The target is the methoxymalonate biosynthesis protein hbmJ from Actinomycetes.

Target sequence: MTIEQETGEAVATPAGIEEQLVSYLEERTKARVTPDQDLFRSGVVSSMFAMELIVYLEKEYQVSIAGGDLKLDNFRSVAAMTSLLLRLRGSSDAVGDA

Starting antibody Fv, with heavy (H:) and light (L:) chains each numbered sequentially: VH: QVQLVQSGAEVKKPGASVKVSCKASGYTFTNYIIHWVRQAPGQGLEWVGWIILIDGYTFYAQKFRGRVTMTRDTSISTAYMELSRLRSDDTAVYYCARDPLEGVLMANYFDPWGRGTLVTVSS VL: QAVLTQPPSVSGAPGQRVTISCTGSSSNIGAGSDVHWYQQLPGTAPKLLIYENNELPSGVPDRFSGSKSGTSASLAITGLQAEDEADYYCQSFDLSNGGPVFGGGTQLTVL

The predicted pose of the binder on its target:
Amino acid sequence: MTIEQETGEAVATPAGIEEQLVSYLEERTKARVTPDQDLFRSGVVSSMFAMELIVYLEKEYQVSIAGGDLKLDNFRSVAAMTSLLLRLRGSSDAVGDA
Amino acid sequence: QVQLVQSGAEVKKPGASVKVSCKASGYTFTNYIIHWVRQAPGQGLEWVGWIILIDGYTFYAQKFRGRVTMTRDTSISTAYMELSRLRSDDTAVYYCARDPLEGVLMANYFDPWGRGTLVTVSS
Amino acid sequence: QAVLTQPPSVSGAPGQRVTISCTGSSSNIGAGSDVHWYQQLPGTAPKLLIYENNELPSGVPDRFSGSKSGTSASLAITGLQAEDEADYYCQSFDLSNGGPVFGGGTQLTVL
């Protein structure tokens, strides 16, 4: 039986990532957040906070969010960000492509 | 009131470079992202790339990587696109356009557009 | 480079309804990317007409409307007027290219 890792850096499941992002956003914004909630329309995420959010995601999940991935749709909800992170982690060891 | 004013038409020889300017007014320049889009005579629209104006970070369409450079001068609210090693098929009207979403994320649609800068590349 | 497919031309009489189709692929519209529309009058820059599939910017009359389904989108113009004679472009985001992609454009003629 492998030893369970409790760090936030290597969350293996979509539900784990969603829970961590909900907790982070609720702490930083002092608002209730659900995974499917539109973060921009609800006002949870502002332009200045979006910059901080991107830096947090890159550091916490060891990914690079650059180029075409900087589209709004990838950050519109916790569920969207979770999907983005899973995709980027799946390609983090790969050489970039066109 | 929100407008993008572009530099005038340019005529260049193959192998040269061109630098087109786009001056913003009526809004806070660095709060938005600028795209560049071109249109060859009688042809459709082709996206060239974007620049995040707060920090200067750029992303270019693959076709233009290695030949295009996008910059800005925040002190005069002006964005620039430079295209090098020009070929006759680079003849086009070059538009700057604002991504209307405030911040560093892109909505990836364009409002408003500049009036365009005709660049003619002739031998 | 993904290219959205539009008919090269459409025509209609004043007062009629016309539609312009925009067909994409699984890497853009079929992946859920929104569709936007631009009107380009002769000799002018494109102007935003529809954004996010069906939203109208301020100042665009509601006789213009948009829809999206599957891998395709449609622009509808009702009560056609002579000043609607223009080129119309659809635009979306392509996941493979990592950026905006346009349709080839549709020339609308008002007869």

Every structure and binding outcome described here is a computed prediction, not a measurement.

## Trial 1: L:Glu52Asp

Is L:Glu52Asp, in CDR-L2, expected to enhance or reduce affinity?

It is expected to reduce it, so the starting design remains the incumbent, the best so far. The glutamate just grazes target Arg41 and Arg76. Aspartate keeps the negative charge but may be too short to reach them, a tentative explanation because the variant cannot be placed reliably on the target.

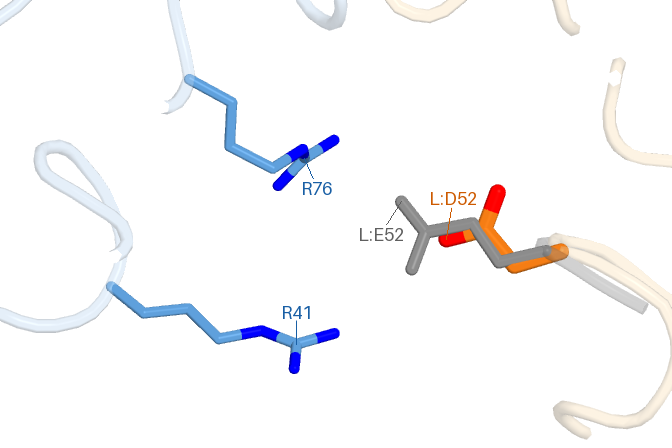
L:Glu52Asp beside target Arg41 and Arg76, with the old side chain gray, the new one orange and target residues blue. Only one of the repeated predictions is pictured each time, with dashes for its possible hydrogen bonds; the text goes by what most predictions agree on, which may be fewer bonds.

## Trial 2: H:Phe59Thr

Does H:Phe59Thr, in CDR-H2, hurt or help binding?

It is predicted to hurt badly, and the incumbent stays. The phenylalanine lies against target Gly67 and Gly68, whereas the threonine variant has no dependable pose. Glycines leave the backbone exposed, and a broad ring probably covers it better than a small polar side chain.

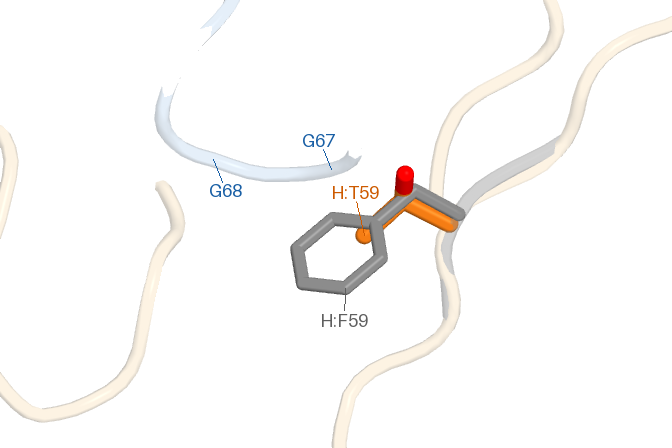
H:Phe59Thr near target Gly67 and Gly68, with the variant laid onto the earlier design's pose.

## Trial 3: L:Leu95Asp

What impact does L:Leu95Asp, in CDR-L3, have on binding strength?

Predicted strength increases greatly, and this variant becomes the incumbent. Leucine only brushes target Lys71, but aspartate forms a salt bridge with it. Pairing those opposite charges seems to far outweigh the loss of the contact between H:Phe59 and target Gly68.

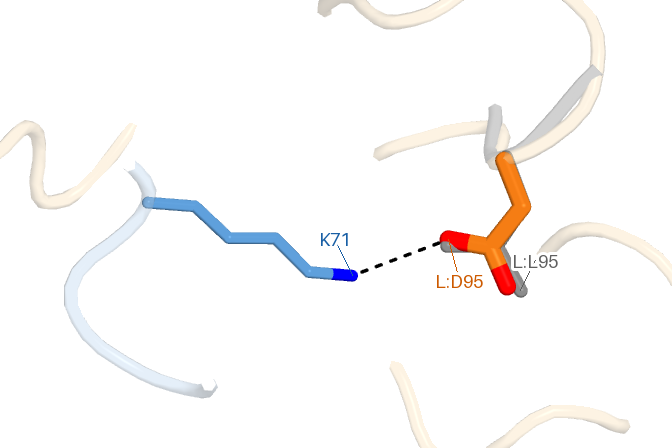
L:Leu95Asp beside target Lys71.

## Trial 4: H:Met106Phe

Could you say whether H:Met106Phe, in CDR-H3, is favourable for binding?

No, it is predicted to be unfavourable and is dropped. Methionine rests on target Leu70, while its backbone hydrogen-bonds to the backbone of target Leu70 and Leu72. Phenylalanine keeps all this and also meets target Gly68 and Lys71, and H:Tyr57 gains a hydrogen bond to the backbone of target Gly67. These gains do not explain the decline, though a rigid ring may fit less comfortably than flexible methionine.

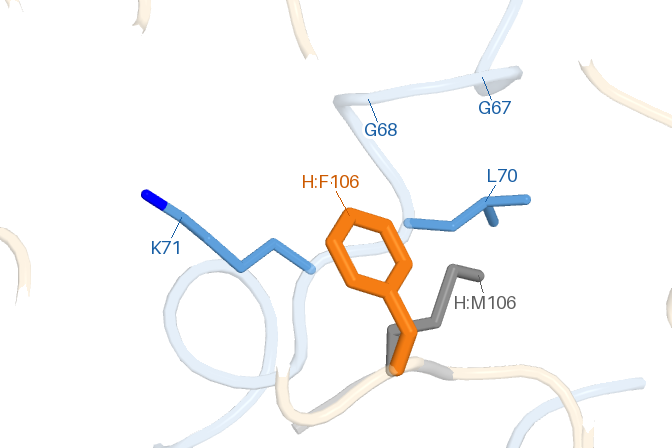
H:Met106Phe with target Gly67, Gly68, Leu70 and Lys71.

## Trial 5: H:Trp50Asn

Should H:Trp50Asn, in CDR-H2, raise or lower affinity?

It is expected to lower it sharply, so the incumbent holds. Tryptophan sits against target Gly67 and Leu70, while asparagine makes no lasting contact with the target. The small amide probably leaves empty the space that an aromatic ring fills.

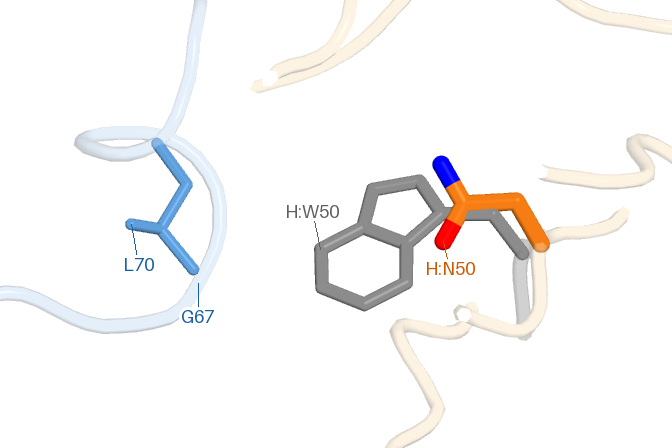
H:Trp50Asn near target Gly67 and Leu70.

## Trial 6: H:Trp50Phe

Would H:Trp50Phe hurt or help binding?

Neither, by prediction, and tryptophan stays. Phenylalanine holds on to target Gly67 but loses Leu70. Meanwhile H:Tyr57 comes to lie against target Gly67 and hydrogen-bonds to its backbone, and H:Met106 reaches target Gly68. A smaller ring appears sufficient, perhaps because its neighbours make up the difference.

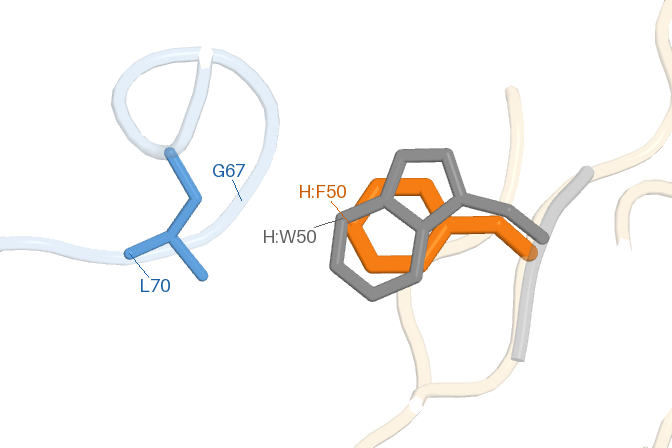
H:Trp50Phe near target Gly67 and Leu70.

## Trial 7: H:Val104Trp

How does H:Val104Trp, in CDR-H3, affect binding strength?

Computed strength decreases, and valine is retained. Both side chains contact target Met51, but the surroundings change. H:Leu101 gains contact with target Ser47, and L:Glu55 forms a salt bridge with target Arg41. In exchange, H:Trp50 loses target Leu70 and H:Leu105 loses target Phe40. The bulky ring may shift the binder enough to loosen useful hydrophobic packing.

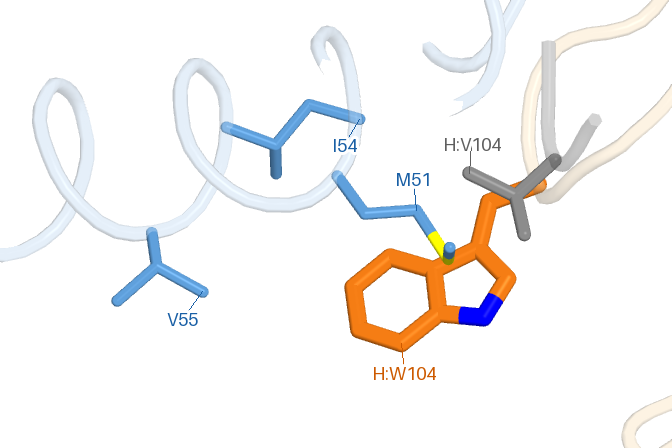
H:Val104Trp with target Met51, Ile54 and Val55.

## Trial 8: H:Trp50Tyr

Is H:Trp50Tyr a favourable change for binding?

It is predicted to be neutral, leaving the incumbent in place. Tyrosine gives up target Leu70 but still covers Gly67 and adds a hydrogen bond to that glycine's backbone. H:Tyr57 and H:Met106 gain the same contacts as with H:Trp50Phe. Since tyrosine and phenylalanine both roughly match tryptophan, the ring seems to matter more than the extra hydrogen bond.

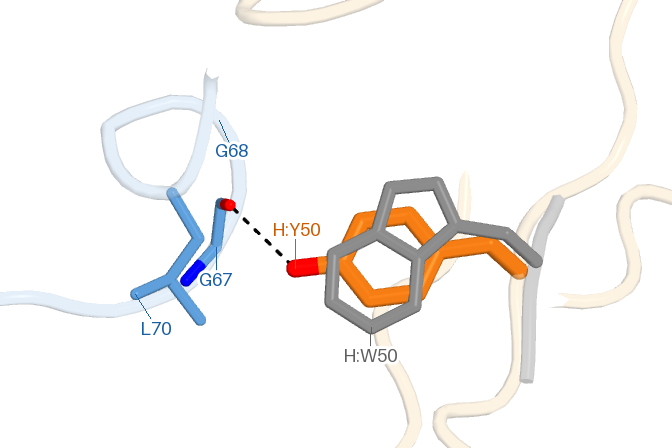
H:Trp50Tyr with target Gly67, Gly68 and Leu70.

## Trial 9: H:Trp50Lys

Is H:Trp50Lys expected to be affinity-enhancing or affinity-reducing?

It is expected to be strongly reducing, and the swap is set aside. Tryptophan's contacts with target Gly67 and Leu70 give way to a pose too uncertain to interpret. A flexible, charged chain is plausibly a poor substitute for a flat ring on this uncharged patch.

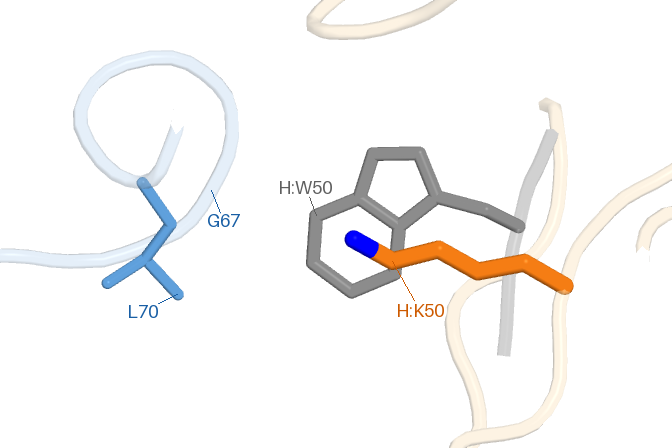
H:Trp50Lys near target Gly67 and Leu70.

## Trial 10: H:Phe59Tyr

Can you say whether H:Phe59Tyr hurts or helps binding?

It is predicted to do neither, so phenylalanine stays. In the incumbent, the ring contacts only target Gly67, while tyrosine also reaches Gly68. The shared aromatic face probably does the work, with the hydroxyl tolerated but bringing no clear benefit.

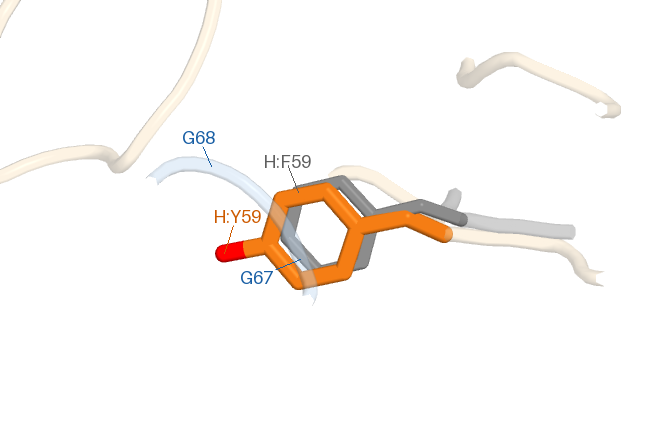
H:Phe59Tyr beside target Gly67 and Gly68.

## Trial 11: H:Met106Glu

What does H:Met106Glu do to binding strength?

Modelled strength falls steeply, and methionine is kept. Glutamate preserves the backbone hydrogen bonds with target Leu70 and Leu72 and the packing against Leu70. It also touches target Lys71 and hydrogen-bonds to its backbone. Elsewhere, H:Tyr57 bonds to the backbone of target Gly67, and H:Phe59 regains target Gly68.

The contacts alone do not account for the fall. One possibility is that glutamate's charge becomes partly shielded from water, with no salt bridge to repay the cost.

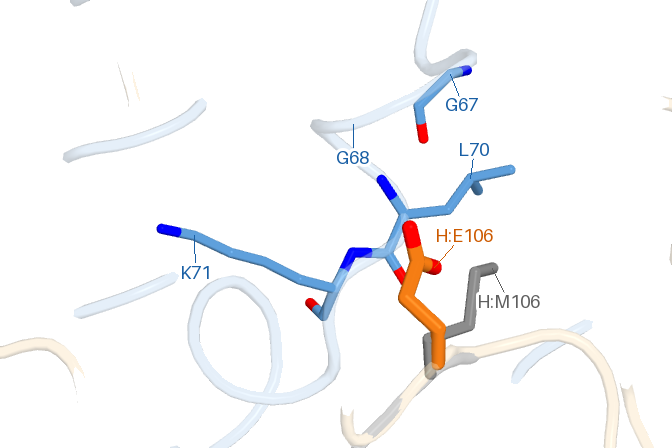
H:Met106Glu with target Gly67, Gly68, Leu70 and Lys71.

## Trial 12: H:Phe59Val

Would H:Phe59Val be a favourable swap for binding?

No, it is predicted to be highly unfavourable, and the incumbent stands. Phenylalanine covers target Gly67, but where the valine variant sits is uncertain. Valine is a nonpolar counterpart of threonine and also fares badly, which suggests that the missing ring matters more than polarity.

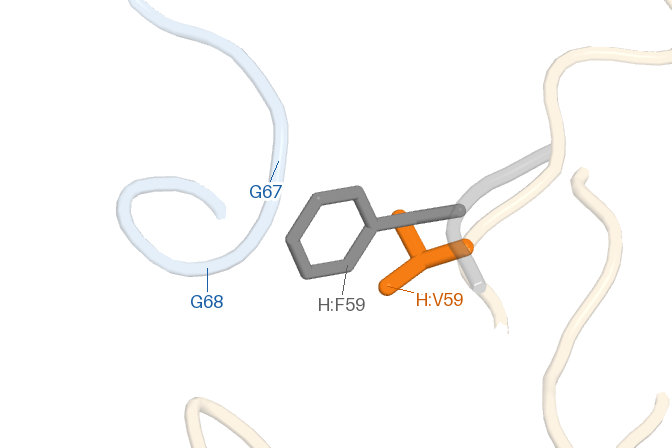
H:Phe59Val near target Gly67 and Gly68.

## Trial 13: H:Leu101Gln

Is H:Leu101Gln, in CDR-H3, expected to raise or lower affinity?

It is expected to raise it, and the swap joins L:Leu95Asp in the new incumbent. Leucine and glutamine both lean on target Leu72, so the contacts leave the gain unexplained. If the position is partly exposed, glutamine may keep the packing while presenting a more suitable tip to water.

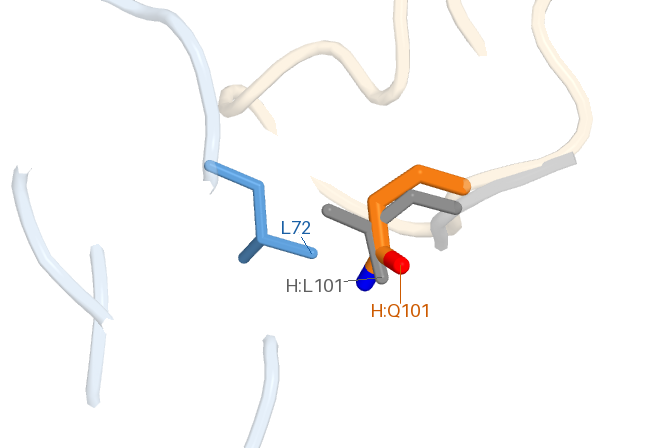
H:Leu101Gln beside target Leu72.

## Trial 14: H:Phe59Leu

Does H:Phe59Leu help or hurt binding?

It is predicted to hurt a great deal and is not carried forward. Like phenylalanine, leucine reaches target Gly67, but H:Trp50 loses its contact with target Leu70. Hydrophobic character alone appears insufficient here. A flat ring may both cover the glycine better and support the neighbouring packing.

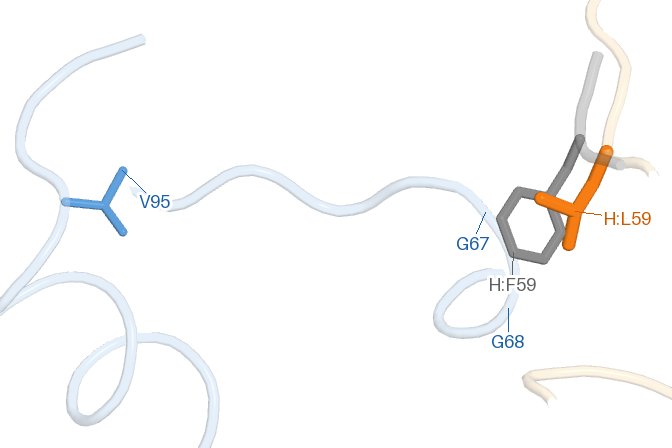
H:Phe59Leu with target Gly67, Gly68 and Val95.

## Trial 15: H:Tyr57Arg

What is the impact of H:Tyr57Arg, in CDR-H2, on binding strength?

Predicted strength increases, and the incumbent now carries this swap alongside L:Leu95Asp and H:Leu101Gln. Tyrosine rests against target Leu70, whereas arginine only skims it. No new contact explains the improvement, but it suggests that close packing from this position is dispensable.

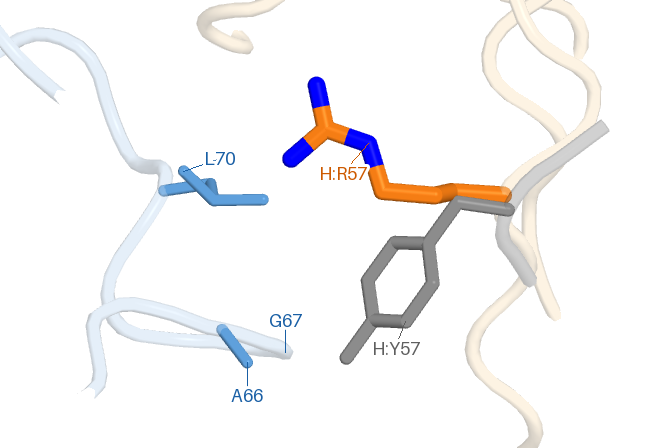
H:Tyr57Arg with target Ala66, Gly67 and Leu70.

## Trial 16: H:Gly103Asp

Could you say whether H:Gly103Asp, in CDR-H3, favours binding?

No, the prediction is strongly unfavourable, and glycine stays. Glycine lies just within reach of target Ser47. Aspartate presses against that serine, and H:Glu102 loses its own contact with it. The added side chain may crowd or repel its acidic neighbour, or the loop may need glycine's flexibility.

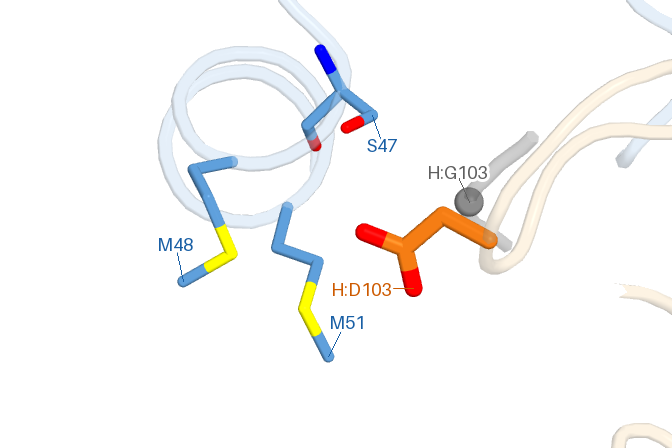
H:Gly103Asp with target Ser47, Met48 and Met51.

## Trial 17: H:Trp50Asn

On the present incumbent, is H:Trp50Asn expected to enhance or reduce affinity?

It is expected to reduce it, though less severely than in trial 5, and the incumbent is unchanged. Asparagine again finds no stable contact to replace those of tryptophan with target Gly67 and Leu70. The preference for a ring seems to persist with H:Gln101 and H:Arg57 present.

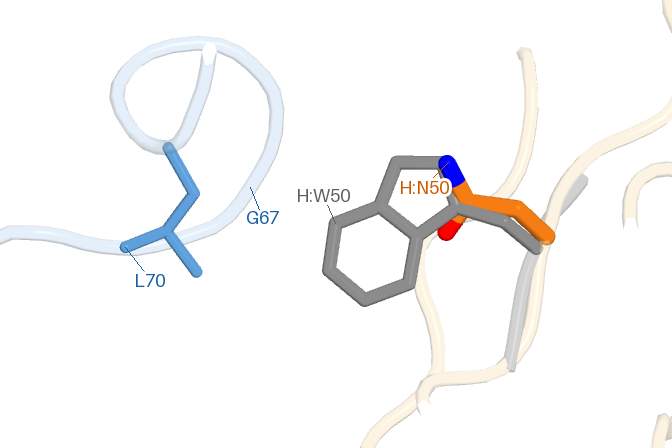
H:Trp50Asn near target Gly67 and Leu70.

## The best design

Which design comes out on top?

It is the one carrying L:Leu95Asp, H:Leu101Gln and H:Tyr57Arg. It is predicted to bind far better than the start, and its interface is modelled with confidence.

Final sequence: VH: QVQLVQSGAEVKKPGASVKVSCKASGYTFTNYIIHWVRQAPGQGLEWVGWIILIDGRTFYAQKFRGRVTMTRDTSISTAYMELSRLRSDDTAVYYCARDPQEGVLMANYFDPWGRGTLVTVSS VL: QAVLTQPPSVSGAPGQRVTISCTGSSSNIGAGSDVHWYQQLPGTAPKLLIYENNELPSGVPDRFSGSKSGTSASLAITGLQAEDEADYYCQSFDDSNGGPVFGGGTQLTVL

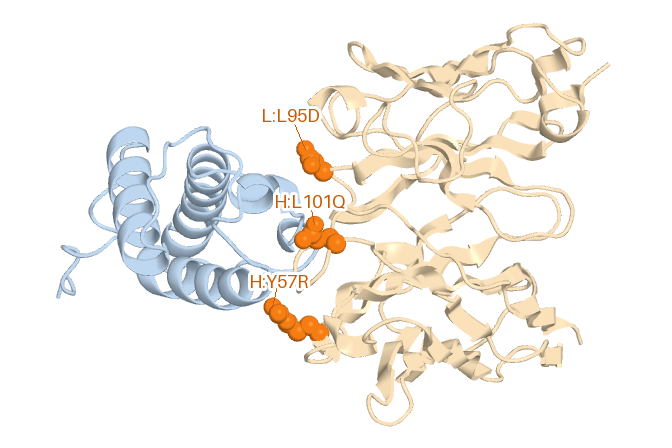
The whole final complex, with the target pale blue, the binder pale orange and the side chains that differ from the start as orange spheres.

## What the target wants

What do the predictions favour in a binder to hbmJ?

They favour a CDR-H3 that combines hydrophobic packing with backbone pairing. H:Leu105, which no trial varies, nestles among target Phe40, Ile54, Leu70, Leu72 and Phe75. H:Met106 hydrogen-bonds through its backbone to target Leu70 and Leu72, and its flexible, uncharged side chain is preferred to phenylalanine or glutamate. Compact H:Val104 suits target Met51, while H:Gly103 appears to leave H:Glu102 free to meet target Ser47.

Over target Gly67, they favour aromatic rings: tryptophan, phenylalanine or tyrosine at H:50, and phenylalanine or tyrosine at H:59. Another ring, the untested L:Phe93, lies on target Gly68 and Lys71.

Charged and polar residues help in particular places. The largest predicted gain comes from L:Asp95, which pairs with target Lys71. Glutamate is preferred to aspartate at L:52 and forms a salt bridge with target Arg41 in the final model. H:Gln101 and H:Arg57 are also favoured, for less clear reasons. L:Asp34 remains close to the like charge of target Asp73, with untested consequences.

The predictions argue against non-aromatic residues at H:50 and H:59, bulky rings at H:104 and H:106, and acidic side chains at H:103 and H:106, even when such a swap adds contacts.